A binder that covers both charged and nonpolar surface has to shield the nonpolar parts from water without stranding the charges. That is the problem posed by this site on a HicB-like antitoxin domain-containing protein from Desulfolutivibrio, where helices, strands and loops mix acidic and hydrophobic side chains. Nothing here has been measured: the structures and outcomes are all computed predictions.

Target sequence: MYYHAIFDPDDRGGFTVTFPDLPGCITEGDDEQQALTMAADALDGHIQTLKDLGMPVPPPSPHTAILEKSPAGAMVFPVPLAAFESRQKRVNITMGEGLLARVDRAARSESMTRSGFLAVAARSYLNQLTSA

Starting binder, a 74-residue minibinder with two helices: MKEEELERLIEVLERIEKYAEELLEFMEELLLRGEPTPEQLERAERYVKKQKRYARRYLRRLEERRRREEEEEQ

Predicted structure:
Amino acid sequence: MYYHAIFDPDDRGGFTVTFPDLPGCITEGDDEQQALTMAADALDGHIQTLKDLGMPVPPPSPHTAILEKSPAGAMVFPVPLAAFESRQKRVNITMGEGLLARVDRAARSESMTRSGFLAVAARSYLNQLTSA
Amino acid sequence: MKEEELERLIEVLERIEKYAEELLEFMEELLLRGEPTPEQLERAERYVKKQKRYARRYLRRLEERRRREEEEEQ
């Protein structure tokens, strides 16, 4: 499933990204590649927020409808909803439910996302392995 | 960029900022009812505040762009 986003260039080589189908879903990137990454993250976060609040998720509009709303000089790209597509190397990991619950609890305690916590933990452990 | 397109974008962003305000007010009602967990509400609040900041920044940039275009017509 895709939502189309408008990538409006700024004057520094980056982009502001908006989703006409999802009012309030807006982000930025410093270049095209980062803007695409931030767009996918914002889309995922926006859909999660709507679900958390019990709000309906608007269906995506066709590309042509989004293009009509796009200013001259902006780009329109389809952004996939995260469930089936890698953006920054999404990996599938099998983990016990008990361990995952502990990871999520610790991540929340540290004001981190699950993936942020796991990345930090992995880096820390890898650094320690150099003396084993 | 066409003037009509720029004006449309400004209107969209103003609606986005207002939507964020209304959503924050709605979340207070949900807290009183206890339906989403406090954790879900905190996550939603952080997200909405971030989106409001992005929308406000973009709105300012578009207003500045409009002013420059008006000055160029002299």

The model cannot place this binder on the target with confidence. Each step mutates the best design so far and is compared with it.

Step 1 introduces E39I and R43H, which, according to the model, decrease binding. Two charges leave helix 2, but neither design has a reliable pose, so no contact explains the decline.

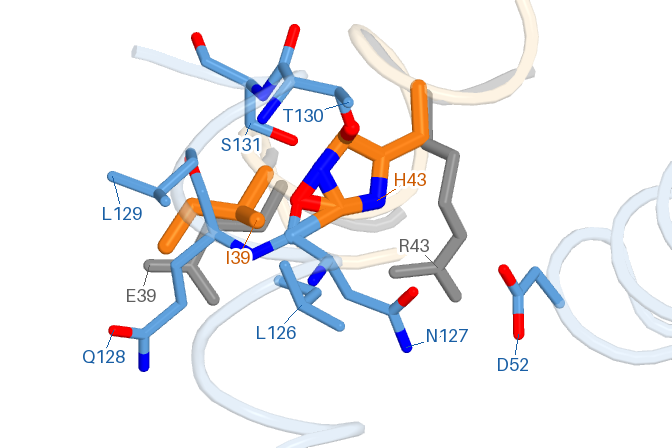
E39I and R43H near target D52 and L126 to S131, with old side chains gray, new ones orange and target residues blue. Each close-up shows one of several predicted models, with close polar atoms joined by dashes; the text counts only contacts that most of the models share.

In step 2, L9I, R43M and A44M together are predicted to reduce affinity. Alongside a change of branching in helix 1, two flexible, nonpolar methionines enter helix 2, and the placement stays uncertain.

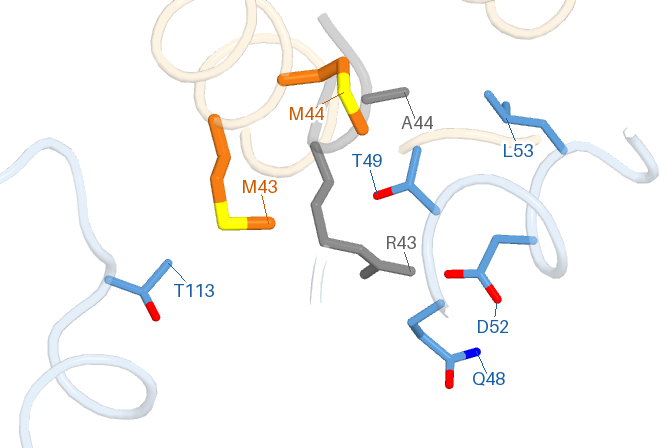
R43M and A44M with target Q48, T49, D52 and L53.

In step 3, L30E with Y54F confers essentially no change in predicted binding. Helix 1 gains a charge and helix 2 loses a hydroxyl, without a defined interface emerging.

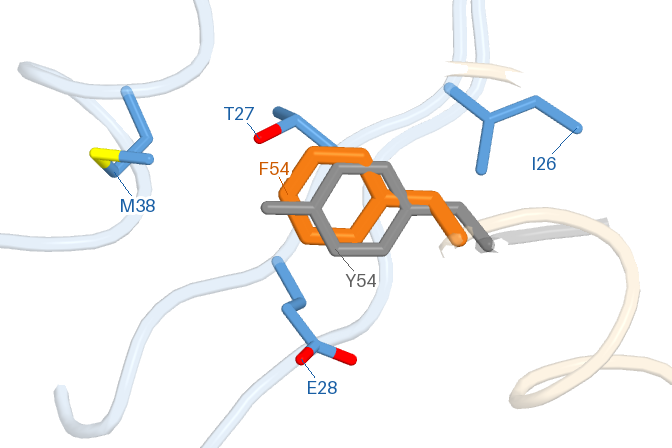
Y54F with target I26, T27, E28 and M38.

With Y19A and A44S in step 4, modelled binding stays about where it was. Removing a ring from helix 1 and adding a hydroxyl to helix 2 leaves the pose unresolved, so the tie says little about either position.

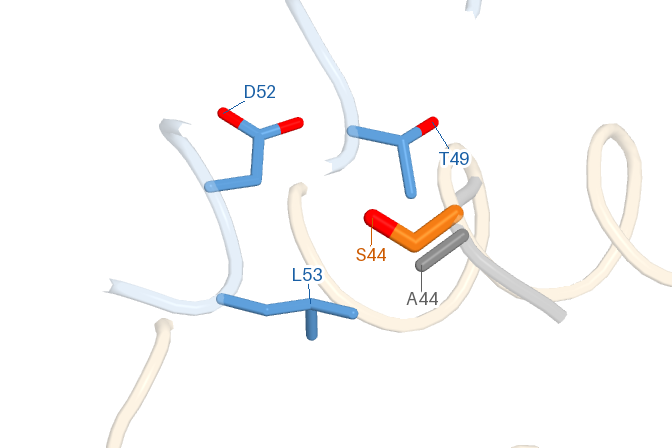
A44S with target T49, D52 and L53.

The Y19H and R43L variant of step 5 is expected to bind less tightly. It has a smaller, more polar ring in helix 1 and one charge fewer in helix 2, but no dependable contacts to interpret.

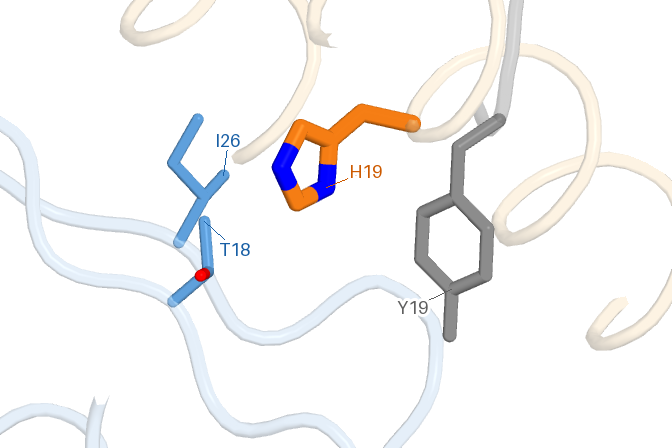
Y19H with target T18 and I26, the old binder overlaid on the new pose.

Step 6 pairs A20I with Y58R, and the model indicates decreased binding. Added bulk in helix 1 and a positive charge in helix 2 still yield no settled complex.

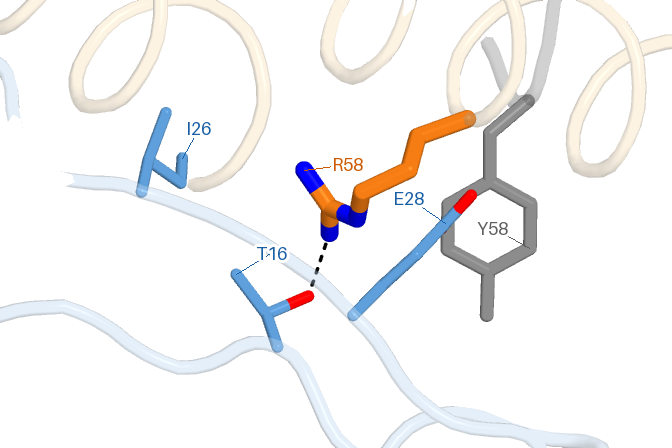
Y58R with target T16, I26 and E28, the old binder overlaid on the new pose.

Step 7, Q40H with R43E, is computed to be an affinity-reducing change. It adds a ring to helix 2 and reverses a nearby charge, again without a trustworthy pose. The starting design remains the best so far.

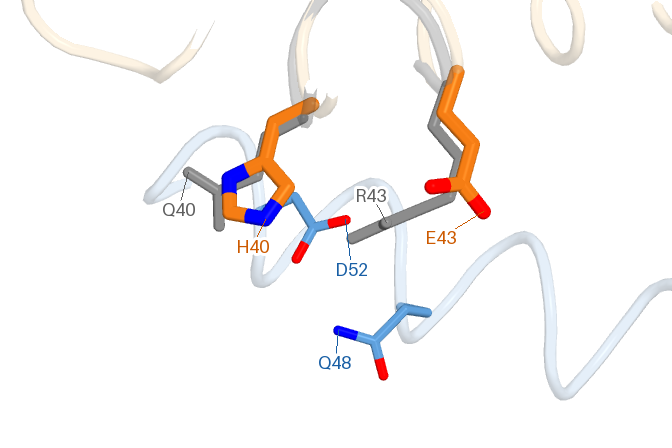
Q40H and R43E with target Q48 and D52.

In step 8, A20I with Q51S confers greatly improved predicted binding, and both mutations are carried forward. A confident pose appears, in which binder I20, in helix 1, rests against the target's loop residue G24, while binder S51, in helix 2, hydrogen-bonds to the backbone of that glycine. Glycine has no side chain to keep a partner at a distance, so a short serine may fit where glutamine is too long. A20I did not suffice in step 6, but its partner differed there, and neither mutation can take sole credit.

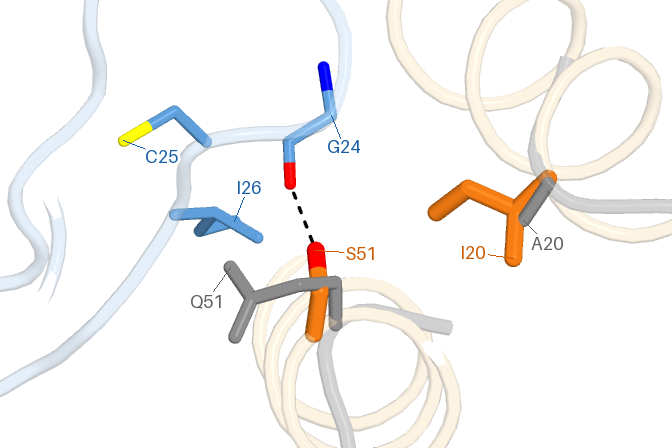
A20I and Q51S with target G24, C25 and I26.

With R43Y and Y47F in step 9, predicted binding falls sharply, and the pose becomes uncertain. Both sit in helix 2. Binder R43 had lain against target Q48 and formed a salt bridge with D52, while binder Y47 had covered target A42, G45, H46 and T49 and hydrogen-bonded to H46. The replacements remove the charge and the hydroxyl behind those polar bonds, and either loss could contribute.

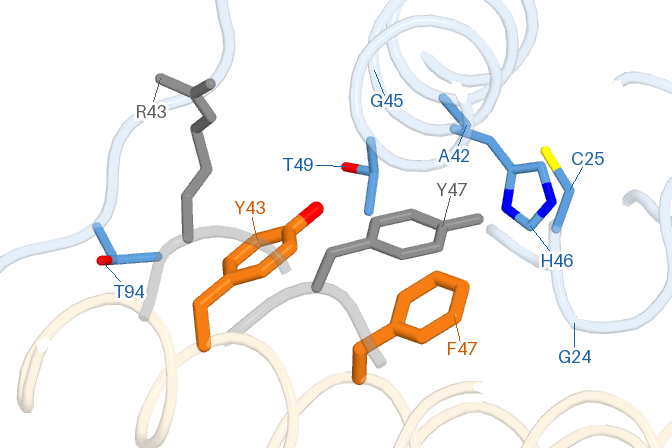
R43Y and Y47F with target G24, A42, G45, H46 and T49.

The M1I, R43F and L62Y variant of step 10 is expected to bind far less tightly. Binder M1, in the terminal loop, had touched target P71, and binder L62, in helix 2, had grazed target D8. The new design has no reliable placement, perhaps partly because phenylalanine cannot pair with target D52.

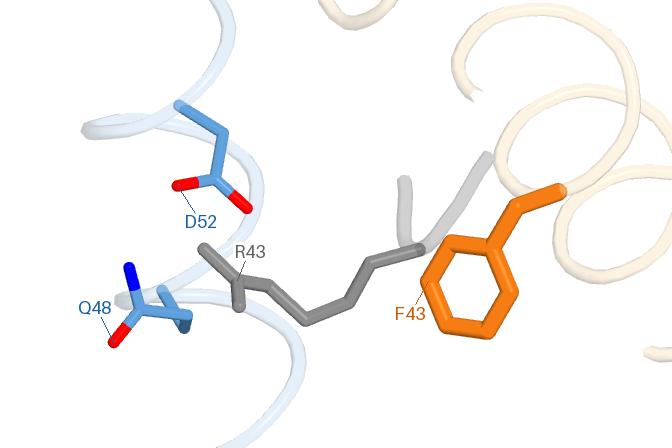
R43F with target Q48 and D52, the variant overlaid on the earlier pose.

Step 11 combines A44G, A55F and L62S, which, according to the model, greatly decrease binding. In helix 2, binder A44 had met target L53 and binder A55 had just reached target I26. Glycine removes a contacting methyl group and tends to destabilize helices, while phenylalanine may crowd I26. With the pose lost and position 62 also changed, these remain conjectures.

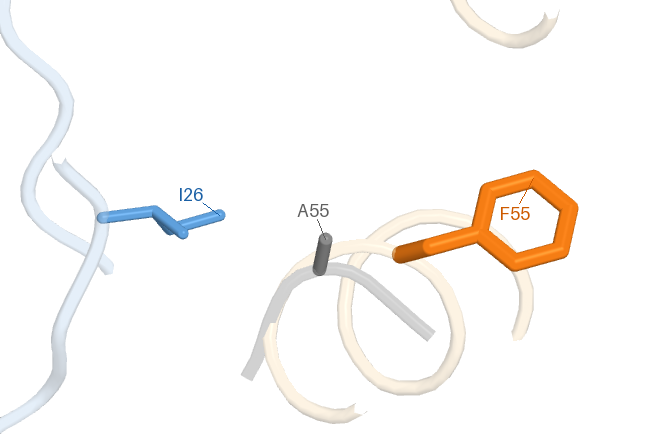
A55F with target I26, the variant overlaid on the earlier pose.

In step 12, Y19W, Y47K and Y58E are predicted to reduce affinity severely, leaving no secure pose. All three binder tyrosines had touched the target: Y19 at P23, Y47 along the helix bearing H46, and Y58 at D8, T16 and T18, with a hydrogen bond to D8. Glutamate beside that aspartate is plausibly repulsive, although its effect is not isolated.

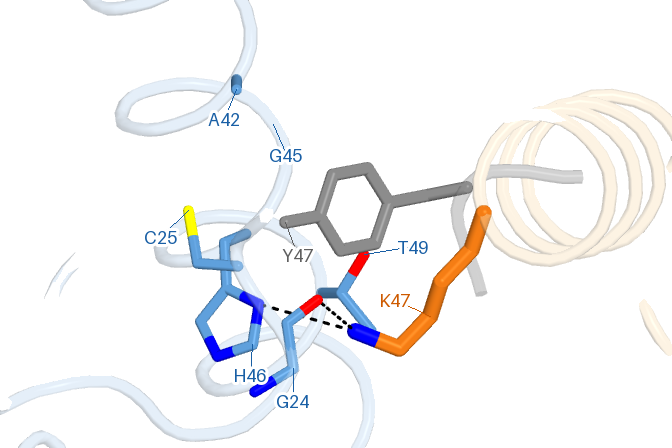
Y47K with target G24, A42, G45, H46 and T49.

In step 13, R43K with L62Y confers much diminished predicted binding, and the complex is again poorly defined. Lysine keeps the positive charge but lacks the broad guanidinium group that arginine offers target D52. Yet L62Y, near target D8, was also present in step 10 and could underlie both losses.

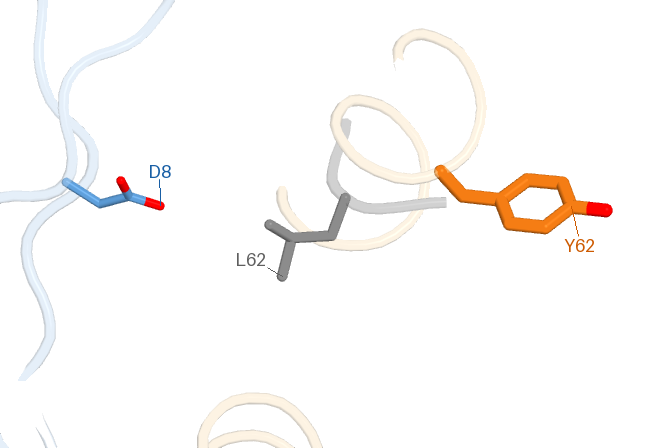
L62Y with target D8, the variant overlaid on the earlier pose.

With Y47N, A55M and R57Y in step 14, modelled binding drops steeply. Binder R57, in helix 2, had rested on target E28 and formed a salt bridge with it, which tyrosine cannot do. Asparagine may be too short at position 47, and methionine too large beside target I26, but the uncertain pose cannot distinguish these causes.

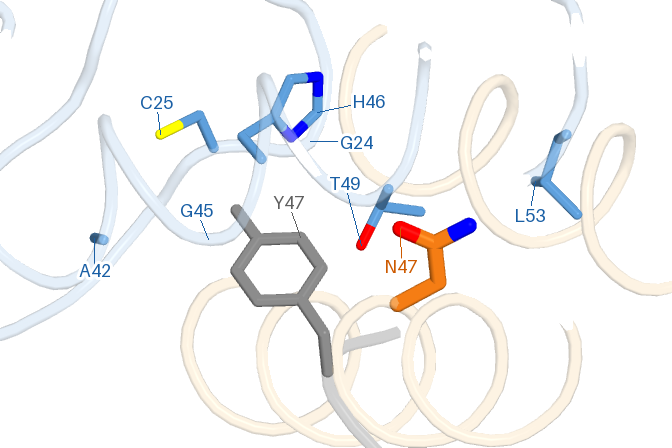
Y47N with target G24, A42, G45, H46, T49 and L53, the variant overlaid on the earlier pose.

The L41Y and Y47Q variant of step 15 is expected to bind more tightly and becomes the best design so far. Binder Q47 still lies against target G45 and T49, but gives up the tyrosine's contacts with A42 and H46, including the hydrogen bond. Binder L41, in helix 2, had brushed target L53, whereas Y41 makes no persistent contact, and binder L23 also loses touch with L53. These contacts do not explain the gain, though they suggest that the bond to H46 is dispensable.

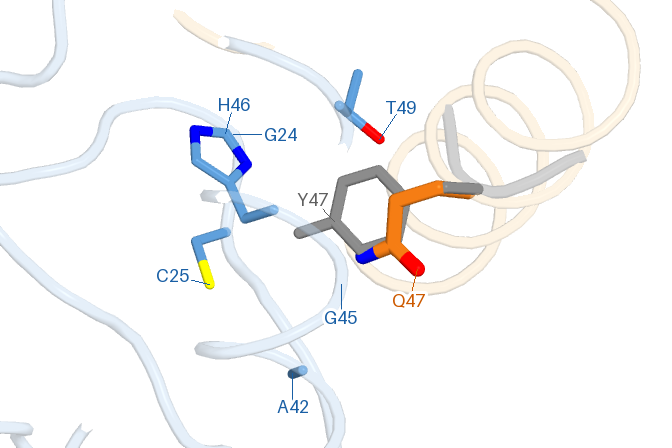
Y47Q with target G24, A42, G45, H46 and T49.

Step 16 introduces E5W, R43Q and R68N, and the model indicates a large decrease in binding. Binder E5, in helix 1, had hydrogen-bonded to the backbone of target A72, while binder R43 and R68, in helix 2, had formed salt bridges with target D52 and D11. None of the replacements holds a stable contact, and binder M1 leaves target P71. Losing two salt bridges is a likely contributor.

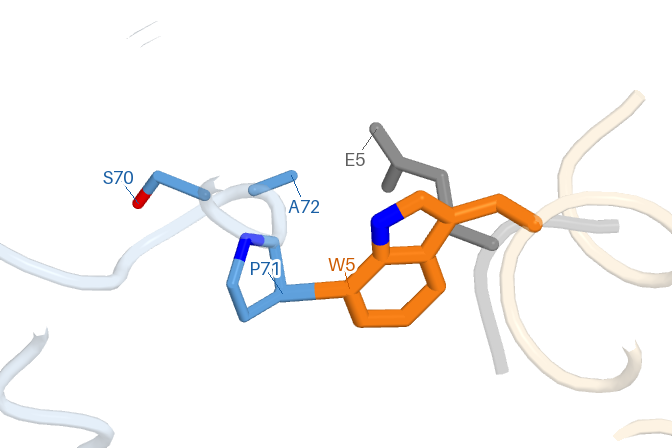
E5W with target S70, P71 and A72.

In step 17, R8V, E14K and Y58R are computed to enhance affinity, and all three are kept. Positions 8 and 14, in helix 1, make no lasting target contact before or after. At position 58, arginine replaces the tyrosine's hydrogen bond to target D8 with a salt bridge, hydrogen-bonds to target T16 and the P9 backbone, and lies against D10 and T16, though no longer T18. Elsewhere, binder K50 gains a salt bridge with target D41, and binder A55 settles onto target I26. Binder M1 and E5 lack their earlier contacts with target P71 and A72, and binder R61 loses a hydrogen bond to target T16.

A long cationic side chain suits this acidic patch, making Y58R the likeliest contributor, although it is not tested alone. Its poorer showing in step 6 suggests that it helps only once the binder is seated.

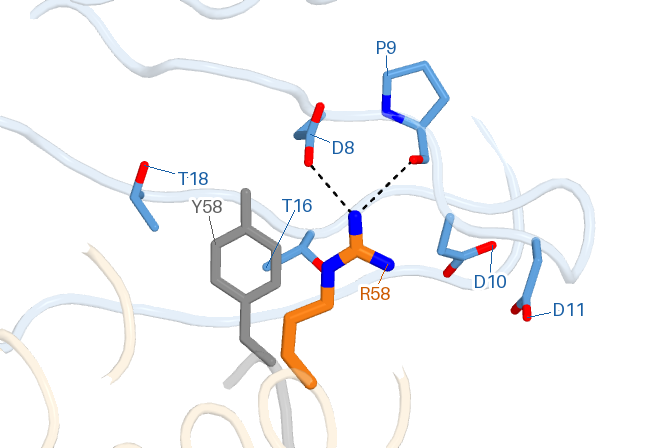
Y58R with target D8, P9, D10, D11, T16 and T18.

In step 18, A44S with L62R confers much weaker predicted binding, and the confident pose disappears. Binder A44 had nestled against target T49 and L53, where a hydroxyl may be poorly accommodated. A44S accompanied a tie in step 4, but there was then no defined interface to disrupt. Binder L62 had no consistent target contact, so the contacts cannot explain any part played by its replacement.

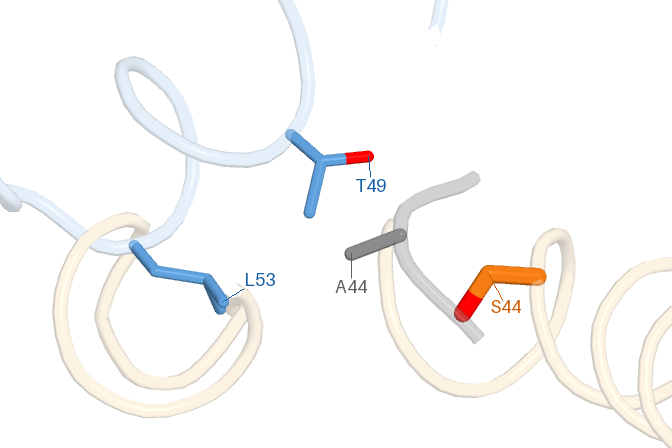
A44S with target T49 and L53, the variant overlaid on the earlier pose.

The best design overall is that of step 17, carrying R8V, E14K, A20I, L41Y, Y47Q, Q51S and Y58R. It has a confidently modelled interface and is predicted to bind far better than the start.

Final sequence: MKEEELEVLIEVLKRIEKYIEELLEFMEELLLRGEPTPEQYERAERQVKKSKRYARRRLRRLEERRRREEEEEQ

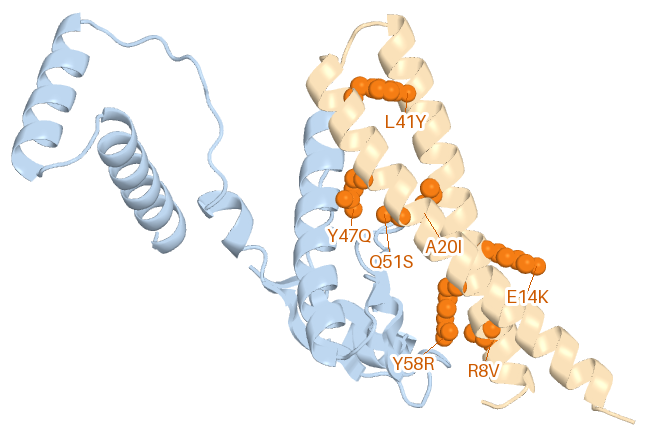
The final complex, with the target pale blue, the binder pale orange and side chains that differ from the start as orange spheres.

The predictions favor a close fit around target G24, with hydrophobic I20 and aromatic Y19 beside it and a small hydrogen-bonding serine at binder position 51. Nonpolar binder residues cover the other hydrophobic surfaces: L23 and F26 on target M55, M27 and L30 on target L53, and the ring of Y54 across target I26 to E28. Alanine suits binder positions 44 and 55, and glutamine is accommodated at 47, against target G45.

They also favor long, positively charged side chains opposite the target's acids, with binder R43 paired to D52, K50 to D41, R57 to E28 and R58 to D8. Not every charge is matched, since binder R61 sits close to target R12. Changes to avoid include removing the arginines at 43 and 57, placing an acid at 58, adding bulk at 55, and replacing A44 or L62, the last for reasons that may lie within the binder itself. Because every step combines mutations, each of these preferences is an inference.